# Reading the interface of a minibinder for YerC/YecD

The target is the TrpR-related protein YerC/YecD from Bacillota.

Target sequence: MCAKRSGDPAIEQLLEAIIKLQSIEECYDFFEELTTPKELQALSQRLEVAKLLLNGNTYMEIEAETGASTAIISRVKRILHNGNGSYRLMLNRLEQQSQ

Starting binder sequence: SKKLSRKEKRRIFRREMARIVRMLIEMLDELVEELGDSEPEFVDILNTFIDILIELLEFLEAEDQ

Here is the predicted structure of the unmutated complex.
């Protein structure tokens, strides 16, 4: 039996706070206090890289559009194919929220 | 035209090496994707090699910053 995640209570507290956010405005307010602009940009960049990789874009196109390094793009690509599927799940949910 | 200094020759070499390493990383990531689950041991070897190439790239690019 593989080991379950070992939860750090402080990390779980952060994740519970995120789950309780109820609007994009609350997300903006919370992340503005929680992160630096550079930290938030890095997180948003990784999600955009994942989206573009699933769309079939080349590394050069992704670098031009996002500013992400080759190292970041390669790591995200490997996570997409060998990870737990969370990028795909969330990107599918976002796509299905079209008005 | 001007003769390149030793410092400038090293910078040009690092930049060319970085370009080659970036292309290789993408090609190997494509190969890993194509192999998928059919060659798991080979994929593990390739991923180790890619990790080494990423470290090399970061070393090469650190001197350009």
């Amino acid at each position: 039996m593989c080991a379950k995640r070992s939860g750090d209570p402080a990390i779980e507290q952060l994740l519970e706070a995120i789950i309780k956010l109820q609007s994009i405005e609350e997300c903006y307010d919370f992340f503005e206090e929680l992160t630096t602009p550079k930290e938030l940009q890095a997180l948003s960049q990784r999600l955009e890289v994942a989206k573009l990789l699933l769309n079939g874009n080349t590394y050069m196109e992704i670098e031009a559009e996002t500013g992400a390094s080759t190292a970041i793009i390669s790591r995200v690509k490997r996570i997409l194919h060998n990870g737990n599927g969370s990028y795909r799940l969330m990107l599918n949910r976002l796509e299905q929220q079209s008005q | 035209s001007k003769k390149l200094s030793r410092k400038e020759k090293r910078r040009i070499f690092r930049r060319e090496m970085a370009r080659i390493v970036r292309m290789l990383i993408e090609m190997l990531d494509e190969l890993v994707e194509e192999l998928g689950d059919s060659e798991p041991e080979f994929v593990d070897i390739l991923n180790t090699f890619i990790d080494i190439l990423i470290e090399l790239l970061e070393f090469l690019e650190a001197e350009d910053q």

All structures and effects on binding described here are computed predictions, presumably sensible estimates, but none is measured.

## Both binder helices

What happens if the binder changes aspartate 29 to glutamate, aspartate 51 to tyrosine and leucine 57 to histidine? Predicted affinity falls sharply, and the starting design remains the current lead. There, Asp29 hydrogen-bonds to the target's Tyr59 and Ser74, Asp51 forms a salt bridge with its Arg78, and Leu57 rests against its Thr70. The mutant cannot be placed reliably on the target, so no single substitution can be blamed.

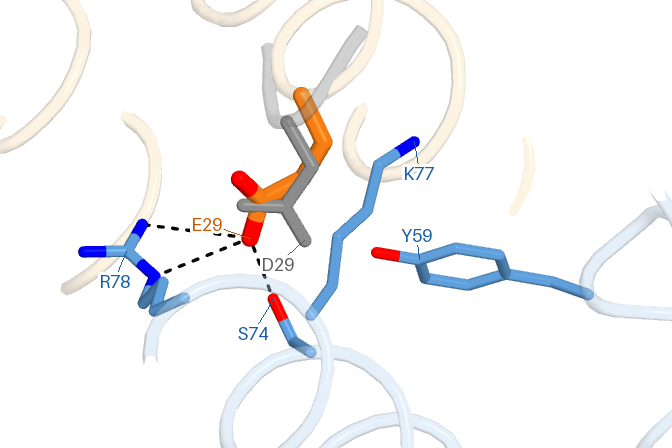
Binder aspartate 29 to glutamate, with the old side chain gray, the new one orange, and target Tyr59, Ser74, Lys77 and Arg78 blue. In every panel, a dashed line is a polar contact in that particular model; the text follows the consensus of the predictions, so the two can differ.

How about glutamate 26 to lysine, aspartate 51 to proline and glutamate 58 to aspartate? These are predicted to impair binding, and the binder's position becomes uncertain. In the current lead, Glu26 hydrogen-bonds to the backbone of target Tyr59, while Asp51 and Glu58 pair with target Arg78 and Arg75. A reversed charge, a proline within a helix and a shortened acid could each contribute.

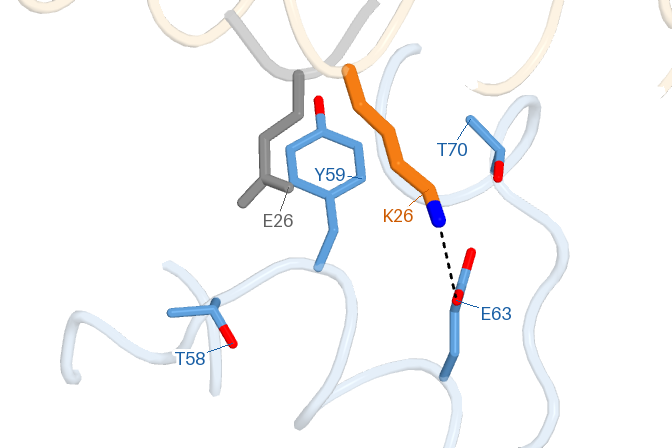
Binder glutamate 26 to lysine, beside target Thr58, Tyr59, Glu63 and Thr70.

## Along the first helix and its neighbours

What follows from changing arginine 22 to methionine and glutamate 33 to isoleucine? Predicted affinity rises, and this mutant becomes the current lead. Binder Arg22 lies against target Thr70, whereas Met22 settles against Tyr59, Met60 and Glu63. Binder Ile33 gives up a salt bridge with target Lys77, but still touches that residue and adds His81. Nonpolar side chains plausibly fit these patches better, though their contributions cannot be separated.

Elsewhere, binder Glu26 gains contact with target Thr58, and binder Asp29 a salt bridge with target Arg78. Binder Glu58 loses its bridge to target Arg75, and binder Glu61 comes near the like charge of target Glu63.

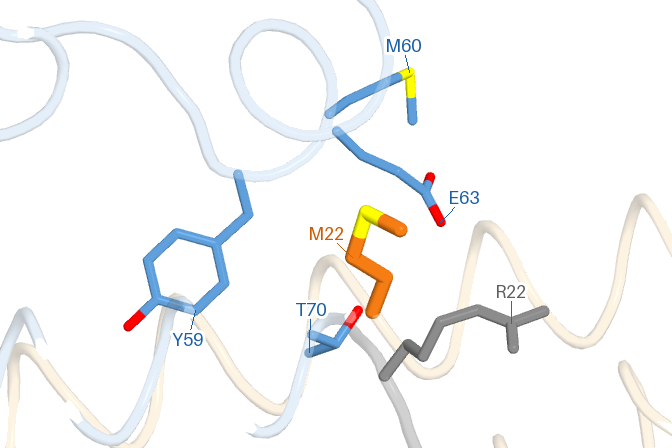
Binder arginine 22 to methionine, with target Tyr59, Met60, Glu63 and Thr70.

Where do isoleucine 25 to proline, aspartate 29 to glycine and glutamate 30 to glutamine take this binder? Predicted affinity is far lower, with no dependable model of the complex. Binder Ile25 normally contacts target Thr70, while binder Glu30 only grazes target Lys77. Glycine at 29 has no side chain to offer target Tyr59, Ser74 and Arg78, and both glycine and proline tend to destabilize helices, so contacts and fold may suffer together.

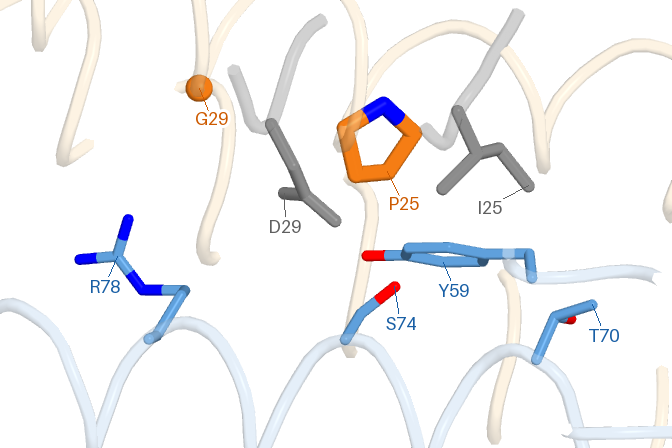
Binder aspartate 29 to glycine and isoleucine 25 to proline, near target Tyr59, Thr70, Ser74 and Arg78.

Does changing methionine 22 to leucine and asparagine 47 to serine make a difference? Yes, predicted affinity falls. Binder Leu22 keeps contact with target Tyr59 and Met60 but misses Glu63, while either residue at 47 only brushes target Arg78. Methionine's longer, flexible chain may suit the patch better, although the pair does not isolate it.

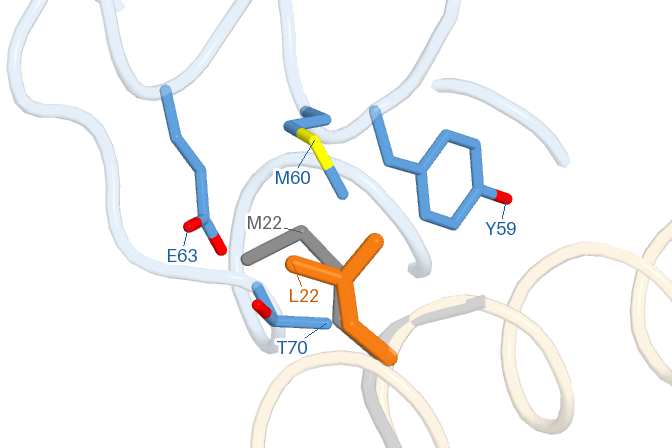
Binder methionine 22 to leucine, with target Tyr59, Met60, Glu63 and Thr70.

And arginine 19 to phenylalanine with asparagine 47 to glutamine? This pair is predicted to impair binding severely and yields no trustworthy arrangement. In the current lead, Arg19 leans on target Met60 and Asn47 hardly reaches target Arg78. These modest contacts do not explain so large a loss.

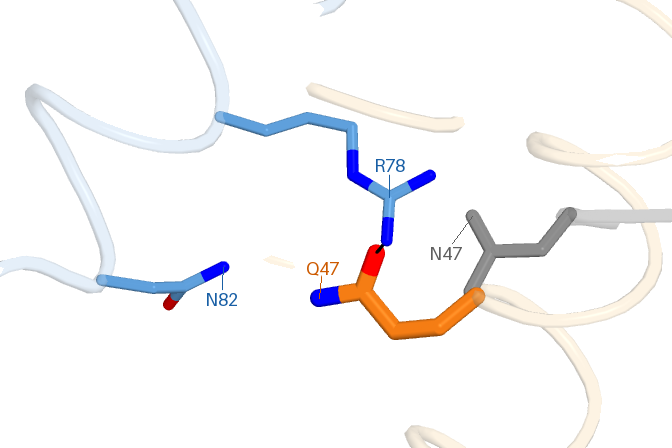
Binder asparagine 47 to glutamine, beside target Arg78 and Asn82.

What does isoleucine 25 to tyrosine do alone? Predicted affinity falls steeply, and the binder has no reliable placement. Its Ile25 sits against target Thr70, and a reasonable inference is that this space accommodates a compact aliphatic group but not a long aromatic one.

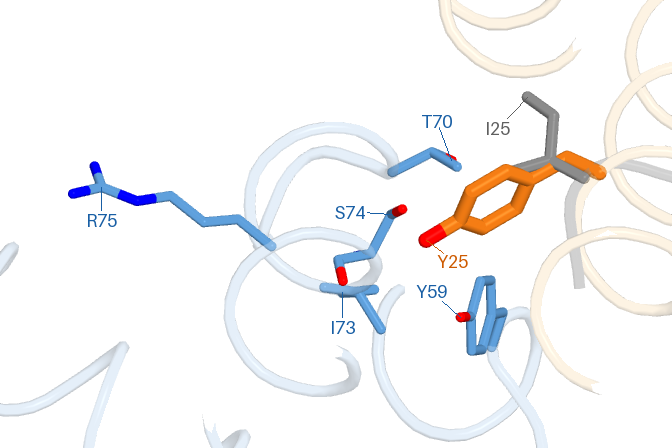
Binder isoleucine 25 to tyrosine, overlaid on the earlier design's pose, with target Tyr59, Thr70, Ile73, Ser74 and Arg75.

## Around the target's Tyr59

Suppose the binder changes arginine 19 to glutamate and glutamate 26 to aspartate: what then? Predicted affinity is much lower, and the complex is unresolved. The shorter acid at 26 may struggle to reach target Thr58 and the Tyr59 backbone, while position 19 reverses its charge beside target Met60. Either could matter.

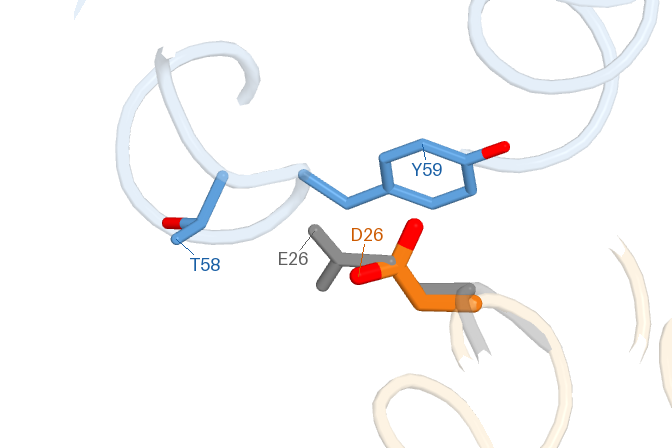
Binder glutamate 26 to aspartate, overlaid on the earlier design's pose, with target Thr58 and Tyr59.

How do glutamate 26 to glutamine and aspartate 29 to arginine fare? They are predicted to impair binding greatly, leaving no credible bound structure. Glutamine could in principle keep the hydrogen bond to target Tyr59. Arginine at 29, however, replaces the acid paired with target Arg78 with a bulky positive group that probably repels it.

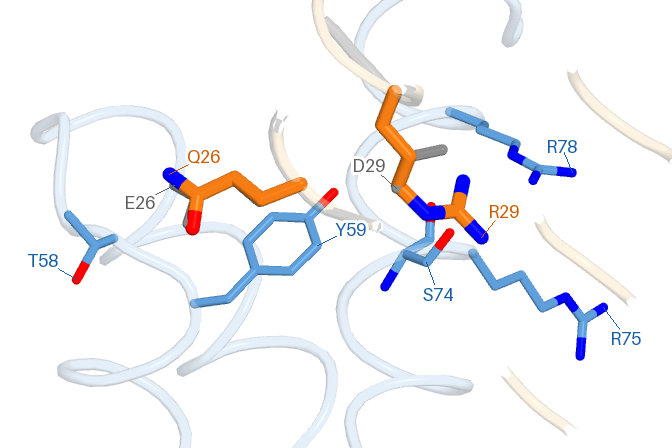
Binder aspartate 29 to arginine and glutamate 26 to glutamine, overlaid on the earlier design's pose, with target Thr58, Tyr59, Ser74, Arg75 and Arg78.

What about aspartate 29 to asparagine with glutamate 58 to glutamine? Again predicted affinity falls a long way, and the new contacts are uncertain. Amides preserve approximate shape but remove charge. Since binder Glu58 merely skims target Ala71, the likelier cause is that binder Asn29 cannot form a salt bridge with target Arg78.

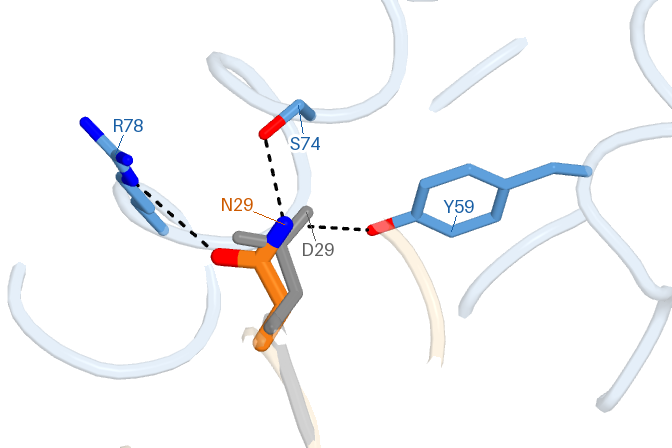
Binder aspartate 29 to asparagine, with target Tyr59, Ser74 and Arg78.

## Around the target's Thr70

Which way does leucine 57 to serine move the prediction? Predicted affinity is far higher, and the mutant becomes the current lead. Binder Ser57 touches target Thr70 just as leucine does, so the interest lies in its neighbours. Binder Met22 and Ile54 now reach that threonine too, and binder Glu61 hydrogen-bonds to its backbone and no longer crowds the negative charge of target Glu63. The smaller side chain apparently lets the binder settle more closely around it.

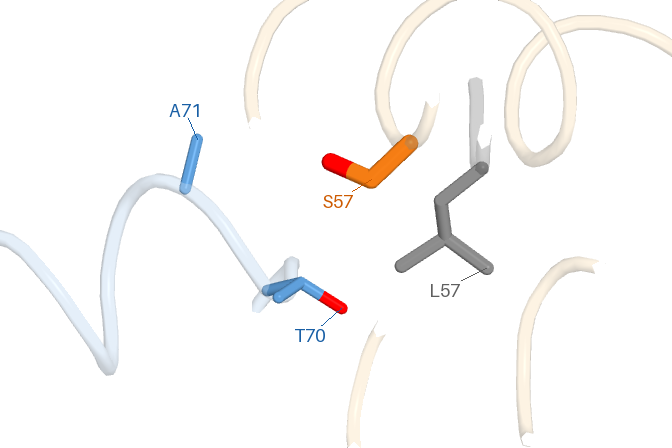
Binder leucine 57 to serine, beside target Thr70 and Ala71.

With Ser57 in the binder, what comes of isoleucine 25 to serine, glutamate 26 to valine and isoleucine 33 to arginine? Predicted affinity falls heavily, and no convincing complex emerges. Serine offers target Thr70 less nonpolar surface, valine's side chain cannot hydrogen-bond to target Tyr59, and arginine brings positive charge toward target Lys77. All are plausible costs.

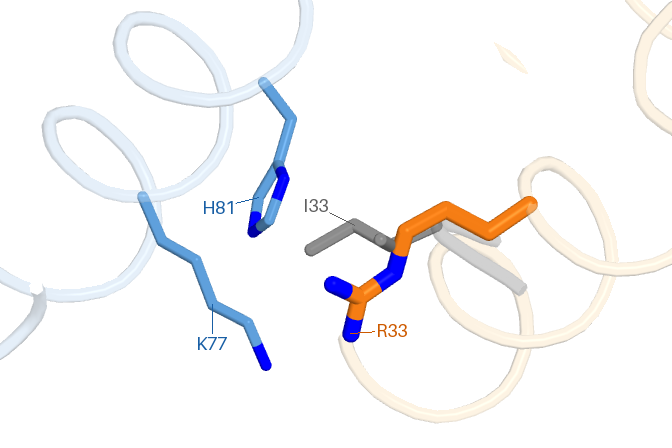
Binder isoleucine 33 to arginine, with target Lys77 and His81.

What is the effect of glutamate 26 to aspartate, aspartate 29 to glutamate and glutamate 58 to glutamine? Predicted affinity is lower, although most contacts survive. Binder Asp26 still bonds to the target's Tyr59 backbone, Glu29 engages its Tyr59, Ser74 and Arg78, and Gln58 touches its Ala71. However, binder position 26 loses target Thr58, and binder Ile54 loses target Thr70. Side-chain length seems to tune the fit even where charge is preserved.

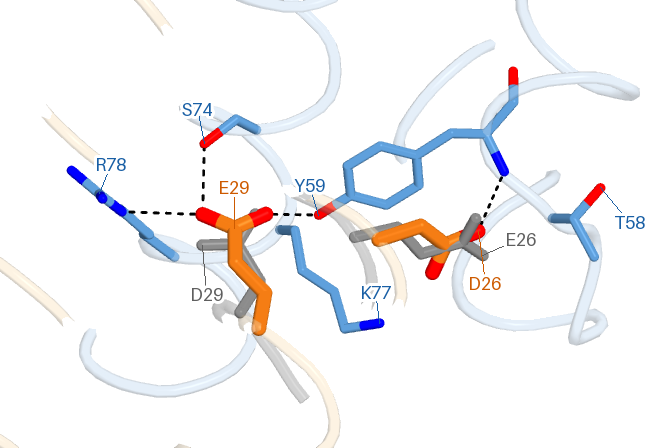
Binder aspartate 29 to glutamate and glutamate 26 to aspartate, with target Thr58, Tyr59, Ser74, Lys77 and Arg78.

How does the binder respond to isoleucine 25 to valine, serine 57 to tryptophan and glutamate 61 to tyrosine? These are predicted to impair binding strongly. Its Val25 keeps contact with target Thr70, and its Trp57 spreads over target Ser69 and Thr70, hydrogen-bonding to the latter. Yet binder Tyr61 lacks glutamate's hydrogen bonds to that threonine, and binder Ile54 loses touch with it. The tryptophan's new contacts may come at the expense of the surrounding fit.

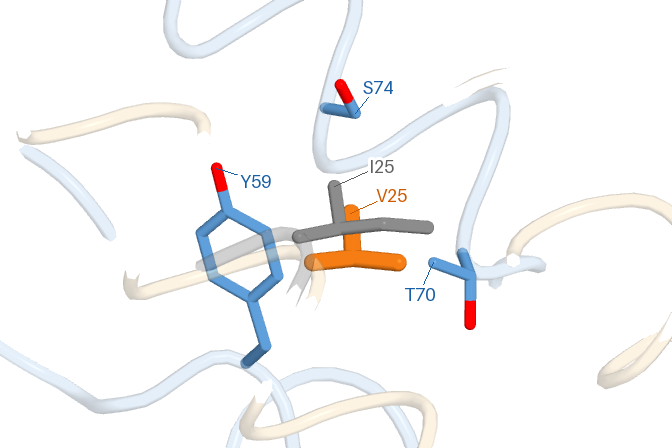
Binder isoleucine 25 to valine, with target Tyr59, Thr70 and Ser74.

## The target helix from Ser74 to His81

What results from proline 40 to lysine, isoleucine 45 to glutamate and isoleucine 50 to tyrosine? They are predicted to improve binding, and all three enter the current lead. Binder Ile50 scarcely reaches target Ser74 and Arg78, whereas Tyr50 lies against both and hydrogen-bonds to the serine, although binder Ile54 loses target Thr70. Tyrosine is the most visible explanation. Binder positions 40 and 45 make no lasting target contact before or after, but could influence the binder's own helix.

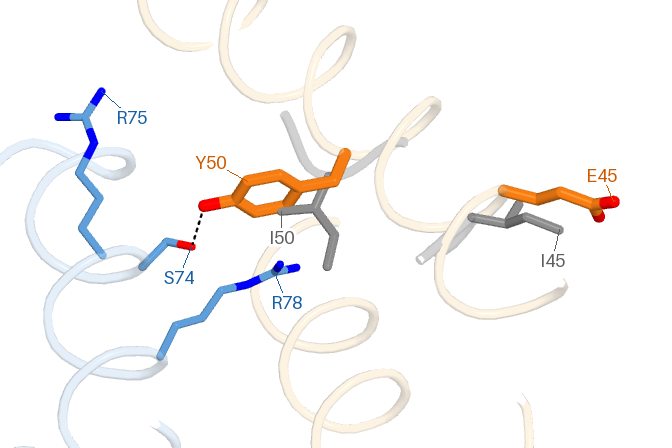
Binder isoleucine 50 to tyrosine and isoleucine 45 to glutamate, with target Ser74, Arg75 and Arg78.

What if glutamate 26 to aspartate accompanies tyrosine 50 to phenylalanine and glutamate 61 to alanine? Predicted affinity is far lower, and the binding geometry is in doubt. Phenylalanine lacks the hydroxyl that bonds to target Ser74, alanine cannot reproduce the bonds to target Thr70, and aspartate has less reach toward target Thr58. The losses may add up.

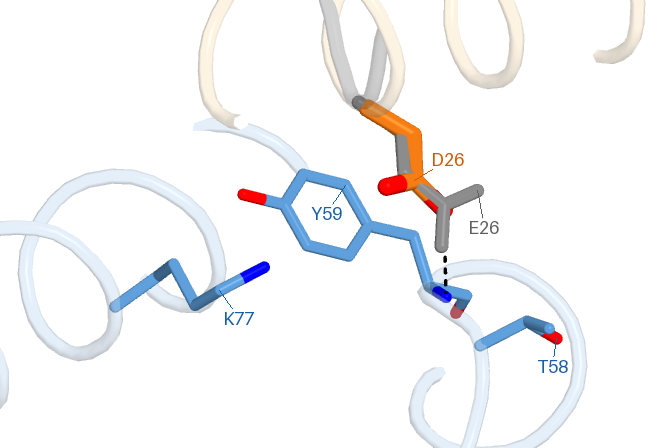
Binder glutamate 26 to aspartate, with target Thr58, Tyr59 and Lys77.

And glutamate 30 to aspartate, isoleucine 33 to lysine and glutamate 61 to alanine? Predicted affinity falls drastically, with no reliable placement. Binder Glu30 is only marginally in contact with target Lys77, so suspicion rests on the other substitutions. Lysine puts a like charge where isoleucine meets target Lys77 and His81, and alanine again removes the group that bonds to target Thr70.

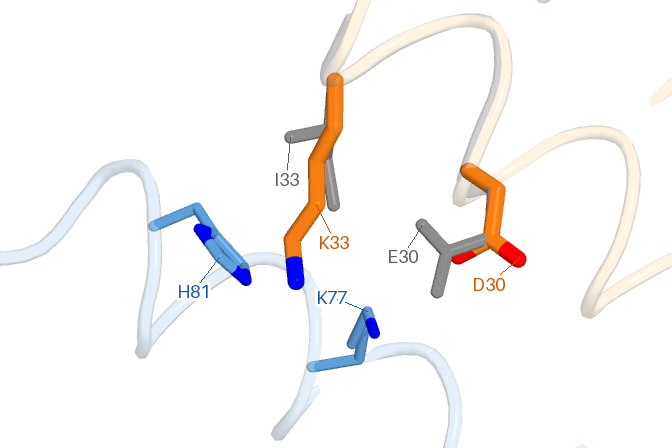
Binder isoleucine 33 to lysine and glutamate 30 to aspartate, overlaid on the earlier design's pose, with target Lys77 and His81.

## The whole interface

The best design overall carries Met22, Ile33, Lys40, Glu45, Tyr50 and Ser57. Its predicted affinity is far higher than that of the starting design, and its interface is modelled with confidence.

Final binder sequence: SKKLSRKEKRRIFRREMARIVMMLIEMLDELVIELGDSEKEFVDELNTFYDILIELSEFLEAEDQ

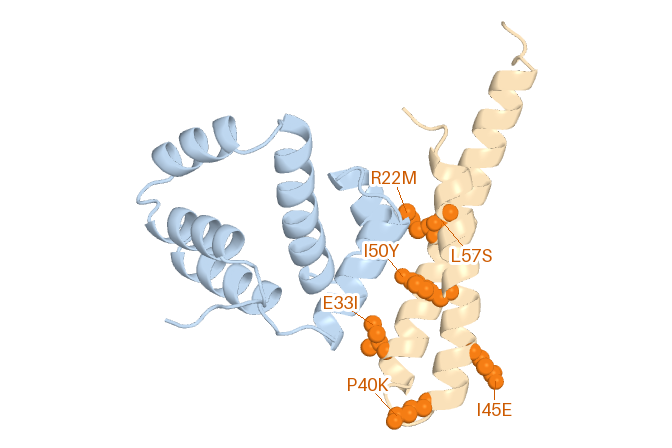
The final complex, with the target pale blue, the binder pale orange and the side chains that differ from the start as orange spheres.

On the binder's first helix, the predictions favor acids flanked by nonpolar side chains. Glu26 meets target Thr58 and the Tyr59 backbone, and Asp29 links target Tyr59, Ser74 and Arg78. Around them, flexible Met22 covers target Tyr59, Met60, Glu63 and Thr70, Met23 touches target Met60, compact Ile25 fits against target Thr70, and Ile33 lies along target Lys77 and His81.

On the binder's second helix, they favor a small residue at 57 and hydrogen-bonding side chains on either side: Glu61 for target Thr70, Tyr50 for target Ser74 and Asn47 for target Arg78. Binder Ile54 and Glu58 rest against target Ala71.

The clearest thing to avoid in the binder is tyrosine at 25. With less certainty, because the substitutions come in groups, the predictions also disfavor bulk at 57, positive charge at 33, removing or resizing the acids at 26 and 29, losing glutamate at 61, and placing proline or glycine in the helical stretches that face the target.